Shaping a minibinder against an actinomycete nitroreductase

A tyrosine on a strand stands out at this site on a nitroreductase from Actinomycetota, which also offers a largely nonpolar helix and loops rich in lysine and arginine. All structures and binding outcomes here are computational estimates, and none has been measured.

Target sequence: MNTNALVDRGAKLLNLAHRIILKVSGNRLLTNPFGMPVVELHTVGRKSGLPRSCYLTSPVHDSNRVVLVASKGGDDRNPDWYRNLQSNPDAELVIHGSRRKVHARTASADEKAELWPQIVAAYKGYANYQQRTDRDIPVVICEFRD

Starting 80-residue binder: SEEAFEEQRKMVQLFSALFAIVDLSFLILYALLDDEKEKKKLEKLYKKIHDGLADAMMDYLDNNDGDSDDEEEKKKKKKQ

A model of the two together, with the target as the first chain:
């Protein structure tokens, strides 16, 4: 059994457990446990030109795009992956076990305003991160290109 | 560096295991309780533990760059 098969089975079991907990609790206990997948992001290092990889989560995603939040825990500096995307917006990401090519762009102020309620609904901690900094935390829209 | 990315992977695996333990424990205990008042207490405890674990995972991932140019530079400076 290879590593991808083990990861896929674990994710399906966790999703099943969450659905059972939601049903048993009448949807009171989890806001949206299936809306924040772990994402593996592959960018080009802005200084080195080398492939760089990190894990993060996505609060909003669908068949067209994956939204990322460059919060860096409310630090005053943008995360490395965001700065890499500003330098080269063509990247790849893995979500739900599928490797996809994406083009990343920073959401406009209007787009962020429309997305922010959904982002906070997925994880309230994003509002806390924004409160910790004067930096306007970028919202990144990764549009699928494959 | 590759080491930093692998550390993130191990941490994601650890958090996933912890979420599974918390979820399974809740389901077992919830099934064993008959009293609605005790079930409500368990739901509140589960939410507190689950949300704390989610906060820990999010804080870790959001504050760790993984394989990055900046992390590699910090490594070089410490070796000098």
């Amino acid at each position: 059994m290879n590593t991808n098969a083990l990861v896929d089975r674990g994710a399906k079991l966790l999703n099943l457990a969450h659905r059972i907990i939601l049903k048993v609790s009448g949807n009171r206990l989890l806001t949206n446990p299936f809306g924040m997948p772990v994402v593996e992001l592959h960018t080009v290092g802005r200084k080195s030109g080398l492939p760089r990889s990190c894990y993060l989560t996505s609060p909003v995603h669908d068949s067209n795009r994956v939204v990322l939040v460059a919060s860096k825990g409310g630090d005053d500096r943008n995360p490395d992956w965001y700065r890499n995307l500003q330098s080269n917006p063509d990247a790849e990401l893995v979500i739900h076990g599928s490797r996809r090519k994406v083009h990343a762009r920073t959401a406009s102020a209007d787009e962020k305003a429309e997305l922010w309620p959904q982002i906070v609904a997925a994880y309230k901690g994003y509002a806390n991160y924004q409160q910790r900094t004067d930096r306007d935390i970028p919202v990144v829209i990764c549009e699928f290109r494959d | 560096s590759e080491e930093a990315f692998e550390e993130q992977r191990k941490m994601v695996q650890l958090f996933s295991a912890l979420f599974a333990i918390v979820d399974l424990s809740f389901l077992i205990l919830y099934a064993l309780l008959d009293d609605e008042k005790e079930k409500k207490k368990l739901e509140k405890l589960y939410k507190k533990i689950h949300d704390g674990l989610a906060d820990a995972m999010m804080d870790y991932l959001d504050n760790n760059d993984g394989d990055s140019d900046d992390e590699e530079e910090k490594k070089k400076k410490k070796k000098q």

The binder has three helices, with a loop before the third, and serves as the first working design. Mutations are always in the binder, and the residues they touch are the target's.

Problem: A variant changes leucine 14 to phenylalanine, aspartate 23 to glutamate, phenylalanine 26 to valine and serine 68 to aspartate. The first has no steady partner; the others touch the target's His18, Ile21, Leu29 and Asp80. Does this reduce predicted affinity?

Solution: No, it stays about level. Binder Glu23 and Val26 give up His18 and Ile21, but new contacts with target Ser25 and Arg28 may compensate. The working design stays.

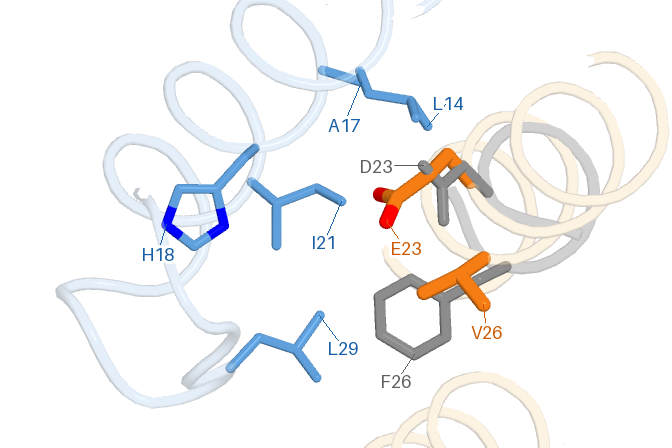
Aspartate 23 to glutamate and phenylalanine 26 to valine near target His18, Ile21 and Leu29, with old side chains gray, new ones orange and target residues blue. Only one of the repeated predictions is pictured each time, with dashes for its possible hydrogen bonds; the description keeps to bonds found in a majority of the models.

Problem: Take glutamine 8 to serine, phenylalanine 26 to leucine, methionine 58 to valine and aspartate 62 to leucine. The originals respectively contact target Tyr55, Ile21, Tyr126 and Ser71, among others. Would binding be expected to rise or fall?

Solution: Fall, most likely. Binder Leu62 finds three tyrosines, but Ser8 loses the hydrogen bond to Tyr55's backbone and Val58 misses Tyr126. The shorter side chains may lack reach.

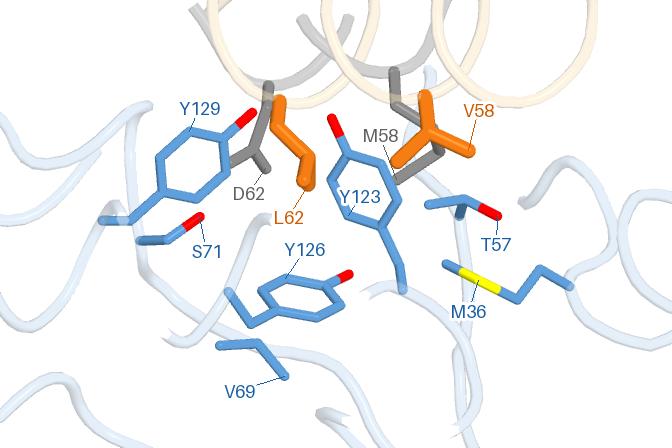
Aspartate 62 to leucine and methionine 58 to valine near target Met36, Ser71, Tyr123 and Tyr126.

Problem: Could valine 12 to isoleucine, glutamate 43 to alanine, aspartate 59 to glutamine and aspartate 67 to lysine boost modelled binding? The first packs against target Val38 and Tyr55; the acids bond to Arg28, Tyr129 and Arg52.

Solution: No, predicted binding holds steady. All three acids' bonds disappear, suggesting they are dispensable here.

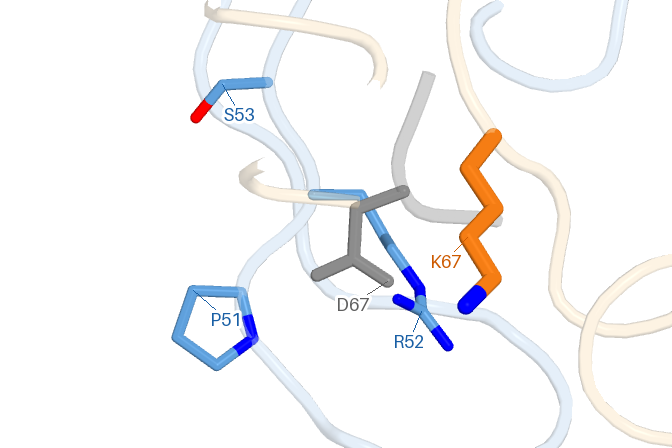
Aspartate 67 to lysine beside target Arg52 and Ser53.

Problem: Binder Lys40 has no steady partner, and Lys47 grazes target Leu29. Do lysine 40 to phenylalanine and lysine 47 to phenylalanine reduce predicted affinity?

Solution: No, it barely moves. Binder Phe47 settles against Leu22 and Ser25, but losses at Leu29 may cancel the gain.

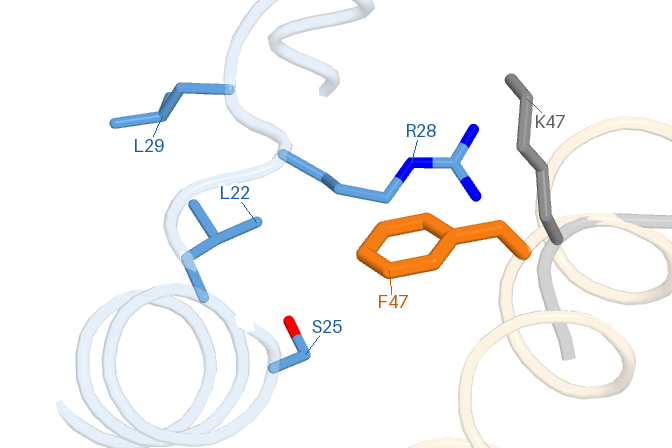
Lysine 47 to phenylalanine near target Leu22, Ser25 and Leu29.

Problem: Consider phenylalanine 5 to aspartate, arginine 9 to glutamine, aspartate 59 to glutamate and aspartate 65 to phenylalanine. The first two lie against target Tyr55; the others bond to Tyr129 and Lys72. Should computed binding rise or fall?

Solution: It is predicted to fall. The binder shifts, and the four new residues make almost no contact. Removing the ring that covers the target strand is one plausible cause.

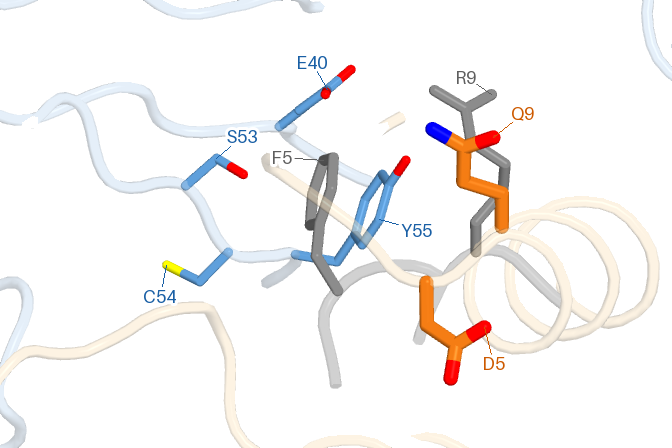
Phenylalanine 5 to aspartate and arginine 9 to glutamine near target Glu40, Cys54 and Tyr55.

Problem: Could glutamate 43 to isoleucine and aspartate 70 to tyrosine boost modelled binding? The first forms a salt bridge with target Arg28, the second with Arg46, Lys47 and Arg83.

Solution: No, the prediction stays level although those bridges vanish. Charge pairs exposed to water often contribute little, which may apply here.

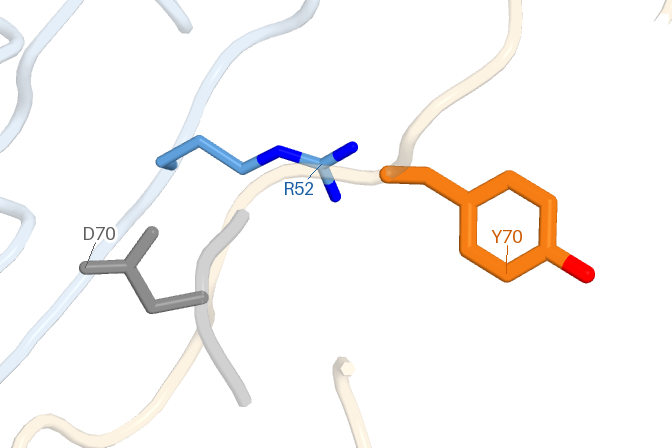
Aspartate 70 to tyrosine near target Arg52, with the old binder laid onto the new pose.

Problem: Now change arginine 9 to tyrosine, leucine 27 to asparagine, tyrosine 30 to glutamate and glutamate 72 to aspartate. The originals touch target Tyr55, Ile21, Val24 and Arg52, respectively. Does predicted affinity drop?

Solution: No, it is much the same. Binder Tyr9 and Asp72 keep their partners, while Asn27 and Glu30 lose theirs. The binder shifts, and new packing on Pro33 and Phe34 may compensate.

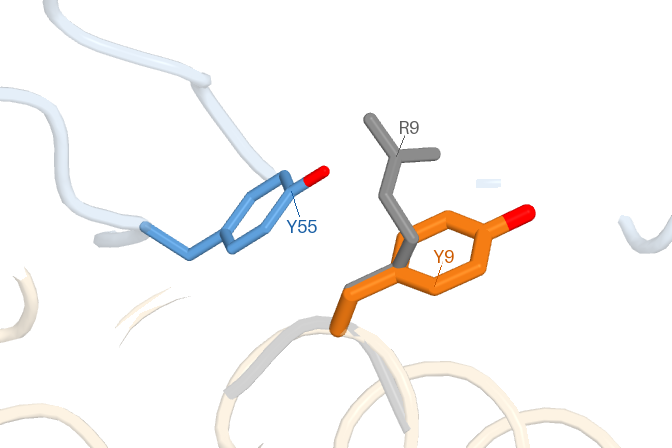
Arginine 9 to tyrosine beside target Tyr55, with the old binder overlaid on the new pose.

Problem: Binder Leu61 rests on target Tyr55, and Asp67 bonds to Arg52 and Ser53. Would leucine 61 to arginine with aspartate 67 to tyrosine be expected to raise or lower predicted binding?

Solution: Lower it sharply, by prediction. Binder Arg61 gains a hydrogen bond to Tyr55's backbone, while Tyr67 loses both bonds. Since lysine was tolerated at 67, suspicion falls on putting charge in leucine's nonpolar spot.

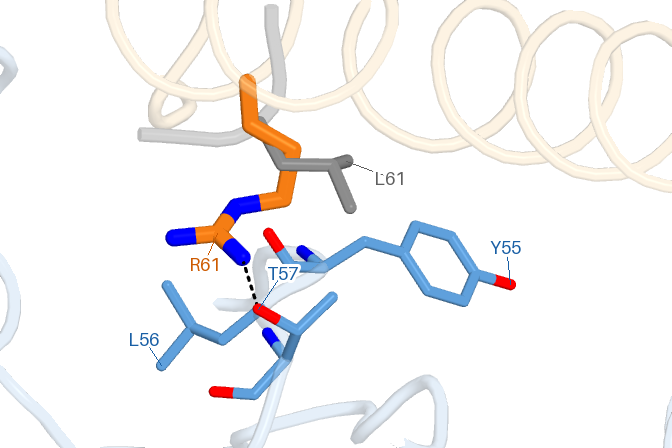
Leucine 61 to arginine beside target Tyr55, Leu56 and Thr57.

Problem: Could tyrosine 46 to isoleucine and aspartate 65 to histidine boost computed binding? The tyrosine covers target Ile21 and Leu29, and the aspartate pairs with Lys72.

Solution: No, they likely reduce it. The binder shifts, its Ile46 hardly reaches Leu29, and His65 touches Lys72 without a salt bridge. Either loss could matter.

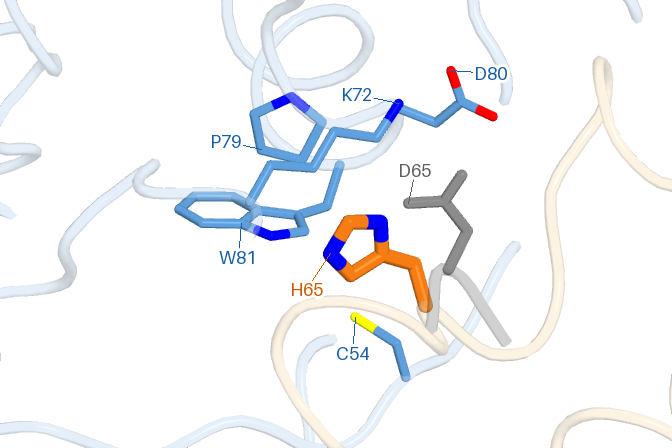
Aspartate 65 to histidine near target Lys72, Pro79 and Trp81.

Problem: Take glutamine 8 to tryptophan, histidine 50 to tyrosine, methionine 58 to phenylalanine and aspartate 65 to methionine. Their original partners include target Tyr55, Leu30, Tyr123 and Lys72. Does predicted affinity suffer?

Solution: Yes, severely. The binder cannot be placed reliably, so contacts offer no explanation, though crowding by larger rings is conceivable.

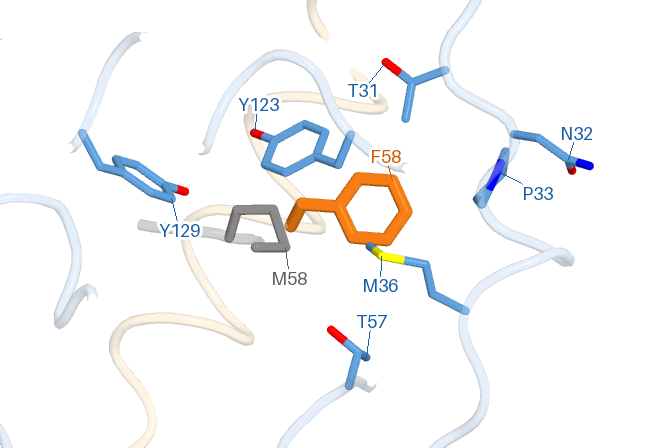
Methionine 58 to phenylalanine near target Met36, Thr57 and Tyr123.

Problem: Binder Asp65 pairs with target Lys72, and both it and Ser68 touch Asp80. Would aspartate 65 to glutamate with serine 68 to threonine raise or lower predicted binding?

Solution: Raise it, most likely. Binder Glu65 keeps the bridge, packs against Pro79 and hydrogen-bonds to Asp80's backbone, while Thr68 stays on Asp80. The extra reach may help, despite the neighboring negative charge. This becomes the working design.

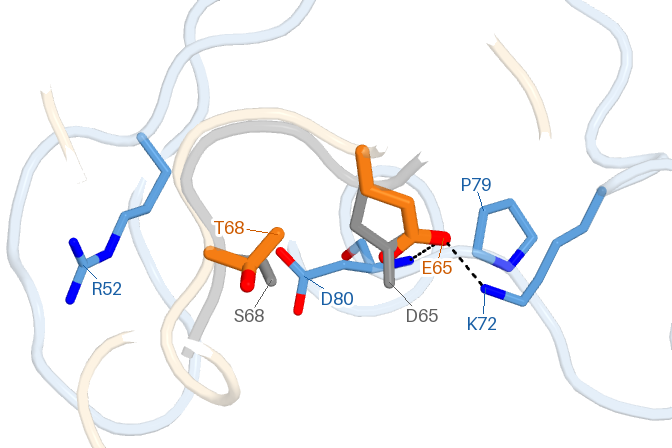
Aspartate 65 to glutamate and serine 68 to threonine near target Lys72, Pro79 and Asp80.

Problem: Could aspartate 23 to glutamate, glutamate 65 to aspartate, threonine 68 to aspartate and glutamate 71 to aspartate boost modelled binding? The first three touch target His18, Lys72 and Asp80; the last has no steady partner.

Solution: No, predicted binding weakens. The His18 bond goes, and binder Asp68 brings negative charge beside Asp80. Both were tolerated earlier, so undoing the preceding loop changes may be the cost.

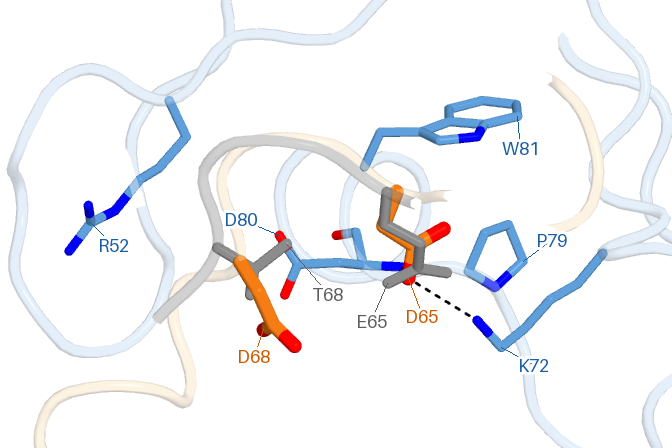
Glutamate 65 to aspartate and threonine 68 to aspartate near target Lys72 and Asp80.

Problem: Binder Phe5 spans target Glu40, Ser53, Cys54 and Tyr55, while Asp67 bonds to Arg52 and Ser53. Do phenylalanine 5 to methionine and aspartate 67 to lysine reduce predicted affinity?

Solution: Yes. Binder Met5 misses Cys54, and Lys67 only brushes Arg52. That lysine was tolerated before, hinting that the flat ring matters.

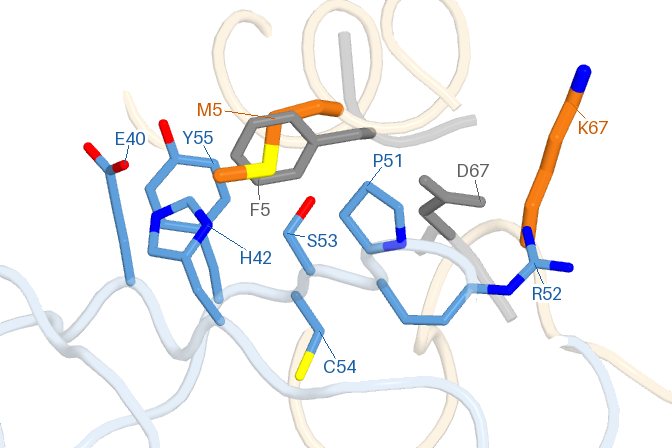
Phenylalanine 5 to methionine and aspartate 67 to lysine near target Arg52, Cys54 and Tyr55.

Problem: Consider glutamine 8 to phenylalanine, aspartate 62 to threonine, glutamate 65 to aspartate and aspartate 69 to tyrosine. The originals bond to target Tyr55, Gly73, Lys72 and the Arg46 to Ser48 backbone. Should computed binding rise or fall?

Solution: It is expected to fall steeply, and no dependable binding arrangement emerges. Tyrosine probably cannot mimic an aspartate cupped by backbone amides, but no single mutation can be blamed.

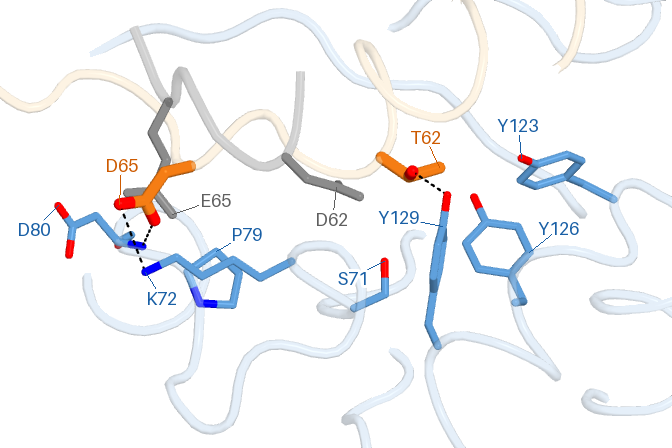
Glutamate 65 to aspartate and aspartate 62 to threonine near target Ser71, Lys72 and Tyr129.

Problem: Could glutamate 43 to tryptophan and glycine 66 to leucine boost modelled binding? The glutamate pairs with target Arg28, and the glycine skims Ser53.

Solution: No, predicted binding drops greatly. Binder Trp43 moves to Pro33, and Leu66 gains nothing. Alanine and isoleucine were tolerated at 43, so tryptophan's bulk or the loss of glycine's flexibility may be responsible.

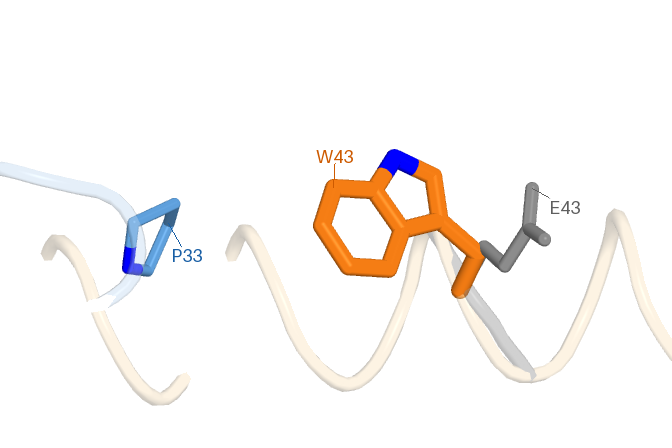
Glutamate 43 to tryptophan near target Pro33, with the old binder laid onto the new pose.

Problem: Change aspartate 23 to glutamate, histidine 50 to asparagine, aspartate 67 to proline and glutamate 72 to lysine. The first two touch target His18 and Leu30; the others pair with Arg52. Does predicted affinity decline?

Solution: Yes. Binder Glu23 holds His18 and Asn50 bonds to Thr31, but both Arg52 bridges go. Proline also lacks a backbone hydrogen to offer Ser53 and may distort the loop.

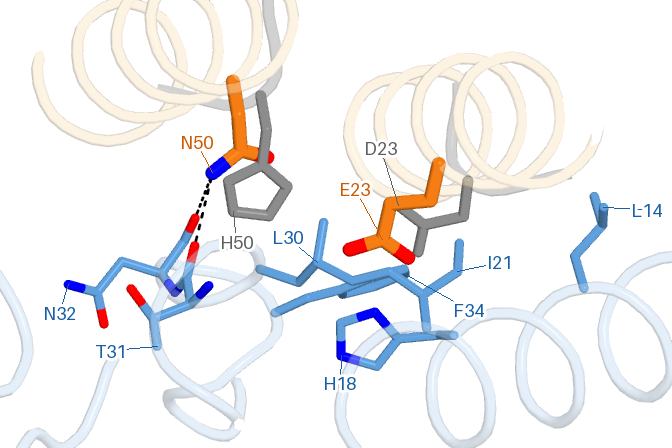
Aspartate 23 to glutamate and histidine 50 to asparagine near target His18, Leu30 and Thr31.

Problem: Take lysine 40 to glutamate, alanine 54 to methionine, aspartate 62 to glutamate and aspartate 67 to asparagine. The first has no steady partner, the second grazes target Tyr123, and the aspartates bond to Gly73, Tyr129, Arg52 and Ser53. Would binding be expected to rise or fall?

Solution: Rise, by prediction. Binder Met54 packs against Tyr123, Glu62 bonds to Ser71 and the backbone of Lys72 and Gly73, and Asn67 trades its salt bridge for another bond to Ser53. These gains may share the credit, and all four mutations join the working design.

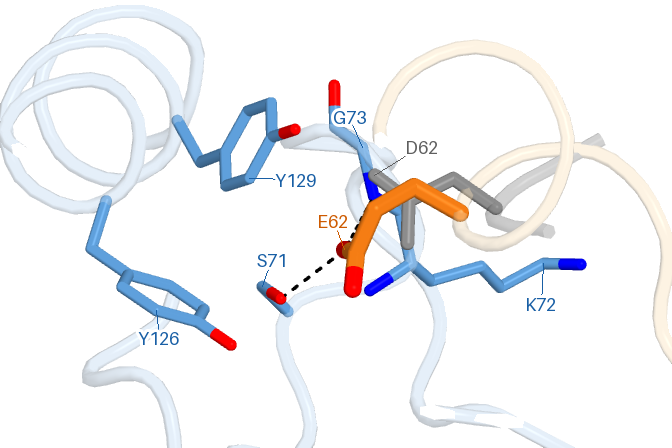
Aspartate 62 to glutamate beside target Ser71, Lys72 and Gly73.

Problem: Could phenylalanine 19 to methionine, phenylalanine 26 to valine, tyrosine 30 to phenylalanine and leucine 61 to methionine boost predicted binding? The originals pack against target Leu14, Ile21, Val24 and Tyr55.

Solution: No, they likely reduce it. Binder Met61 adds Val38 and Thr57, but the other three lose their hold on the target helix, which may outweigh that. The working design stays.

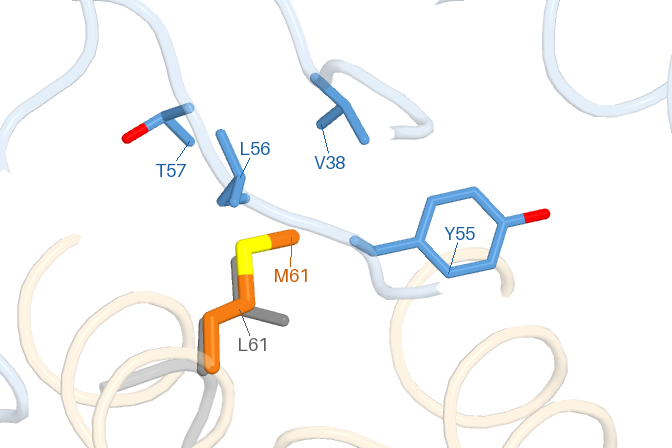
Leucine 61 to methionine beside target Val38, Tyr55, Leu56 and Thr57.

The best design overall carries Glu40, Met54, Glu62, Glu65, Asn67 and Thr68. It has a confidently modelled interface and is predicted to bind far better than the start.

Final sequence: SEEAFEEQRKMVQLFSALFAIVDLSFLILYALLDDEKEKEKLEKLYKKIHDGLMDAMMDYLENNEGNTDDEEEKKKKKKQ

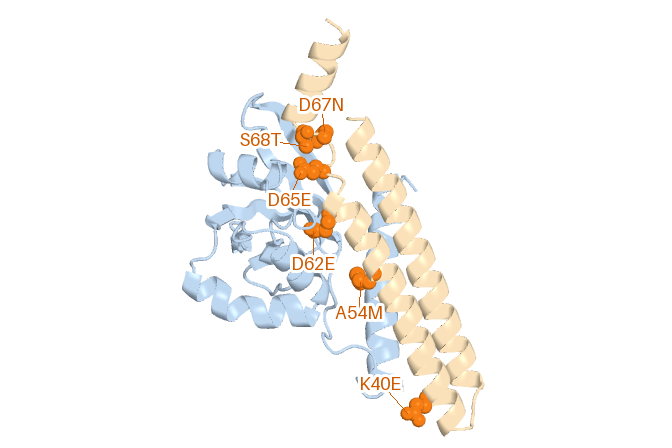
The final complex, with the target pale blue, the binder pale orange and side chains that differ from the start as orange spheres.

Because mutations came in groups, preferences at single positions are inferences. The predictions favor surrounding target Tyr55 with a ring at binder position 5, a hydrogen-bonding glutamine at 8 and a nonpolar residue at 61. They favor methionines at 54 and 58 against target Tyr123, and nonpolar cover for target Ile21 from positions 26, 27 and 46.

For the target's loops, they favor glutamates at binder positions 62 and 65 reaching Ser71 to Gly73, asparagine at 67 on Ser53, threonine at 68 beside Asp80, and aspartate at 69 against the Arg46 to Ser48 backbone. Salt bridges from 43 and 70 appear optional. The predictions argue against large rings at 8, 58 and 69, positive charge at 61, tryptophan at 43, leucine at 66 and proline at 67.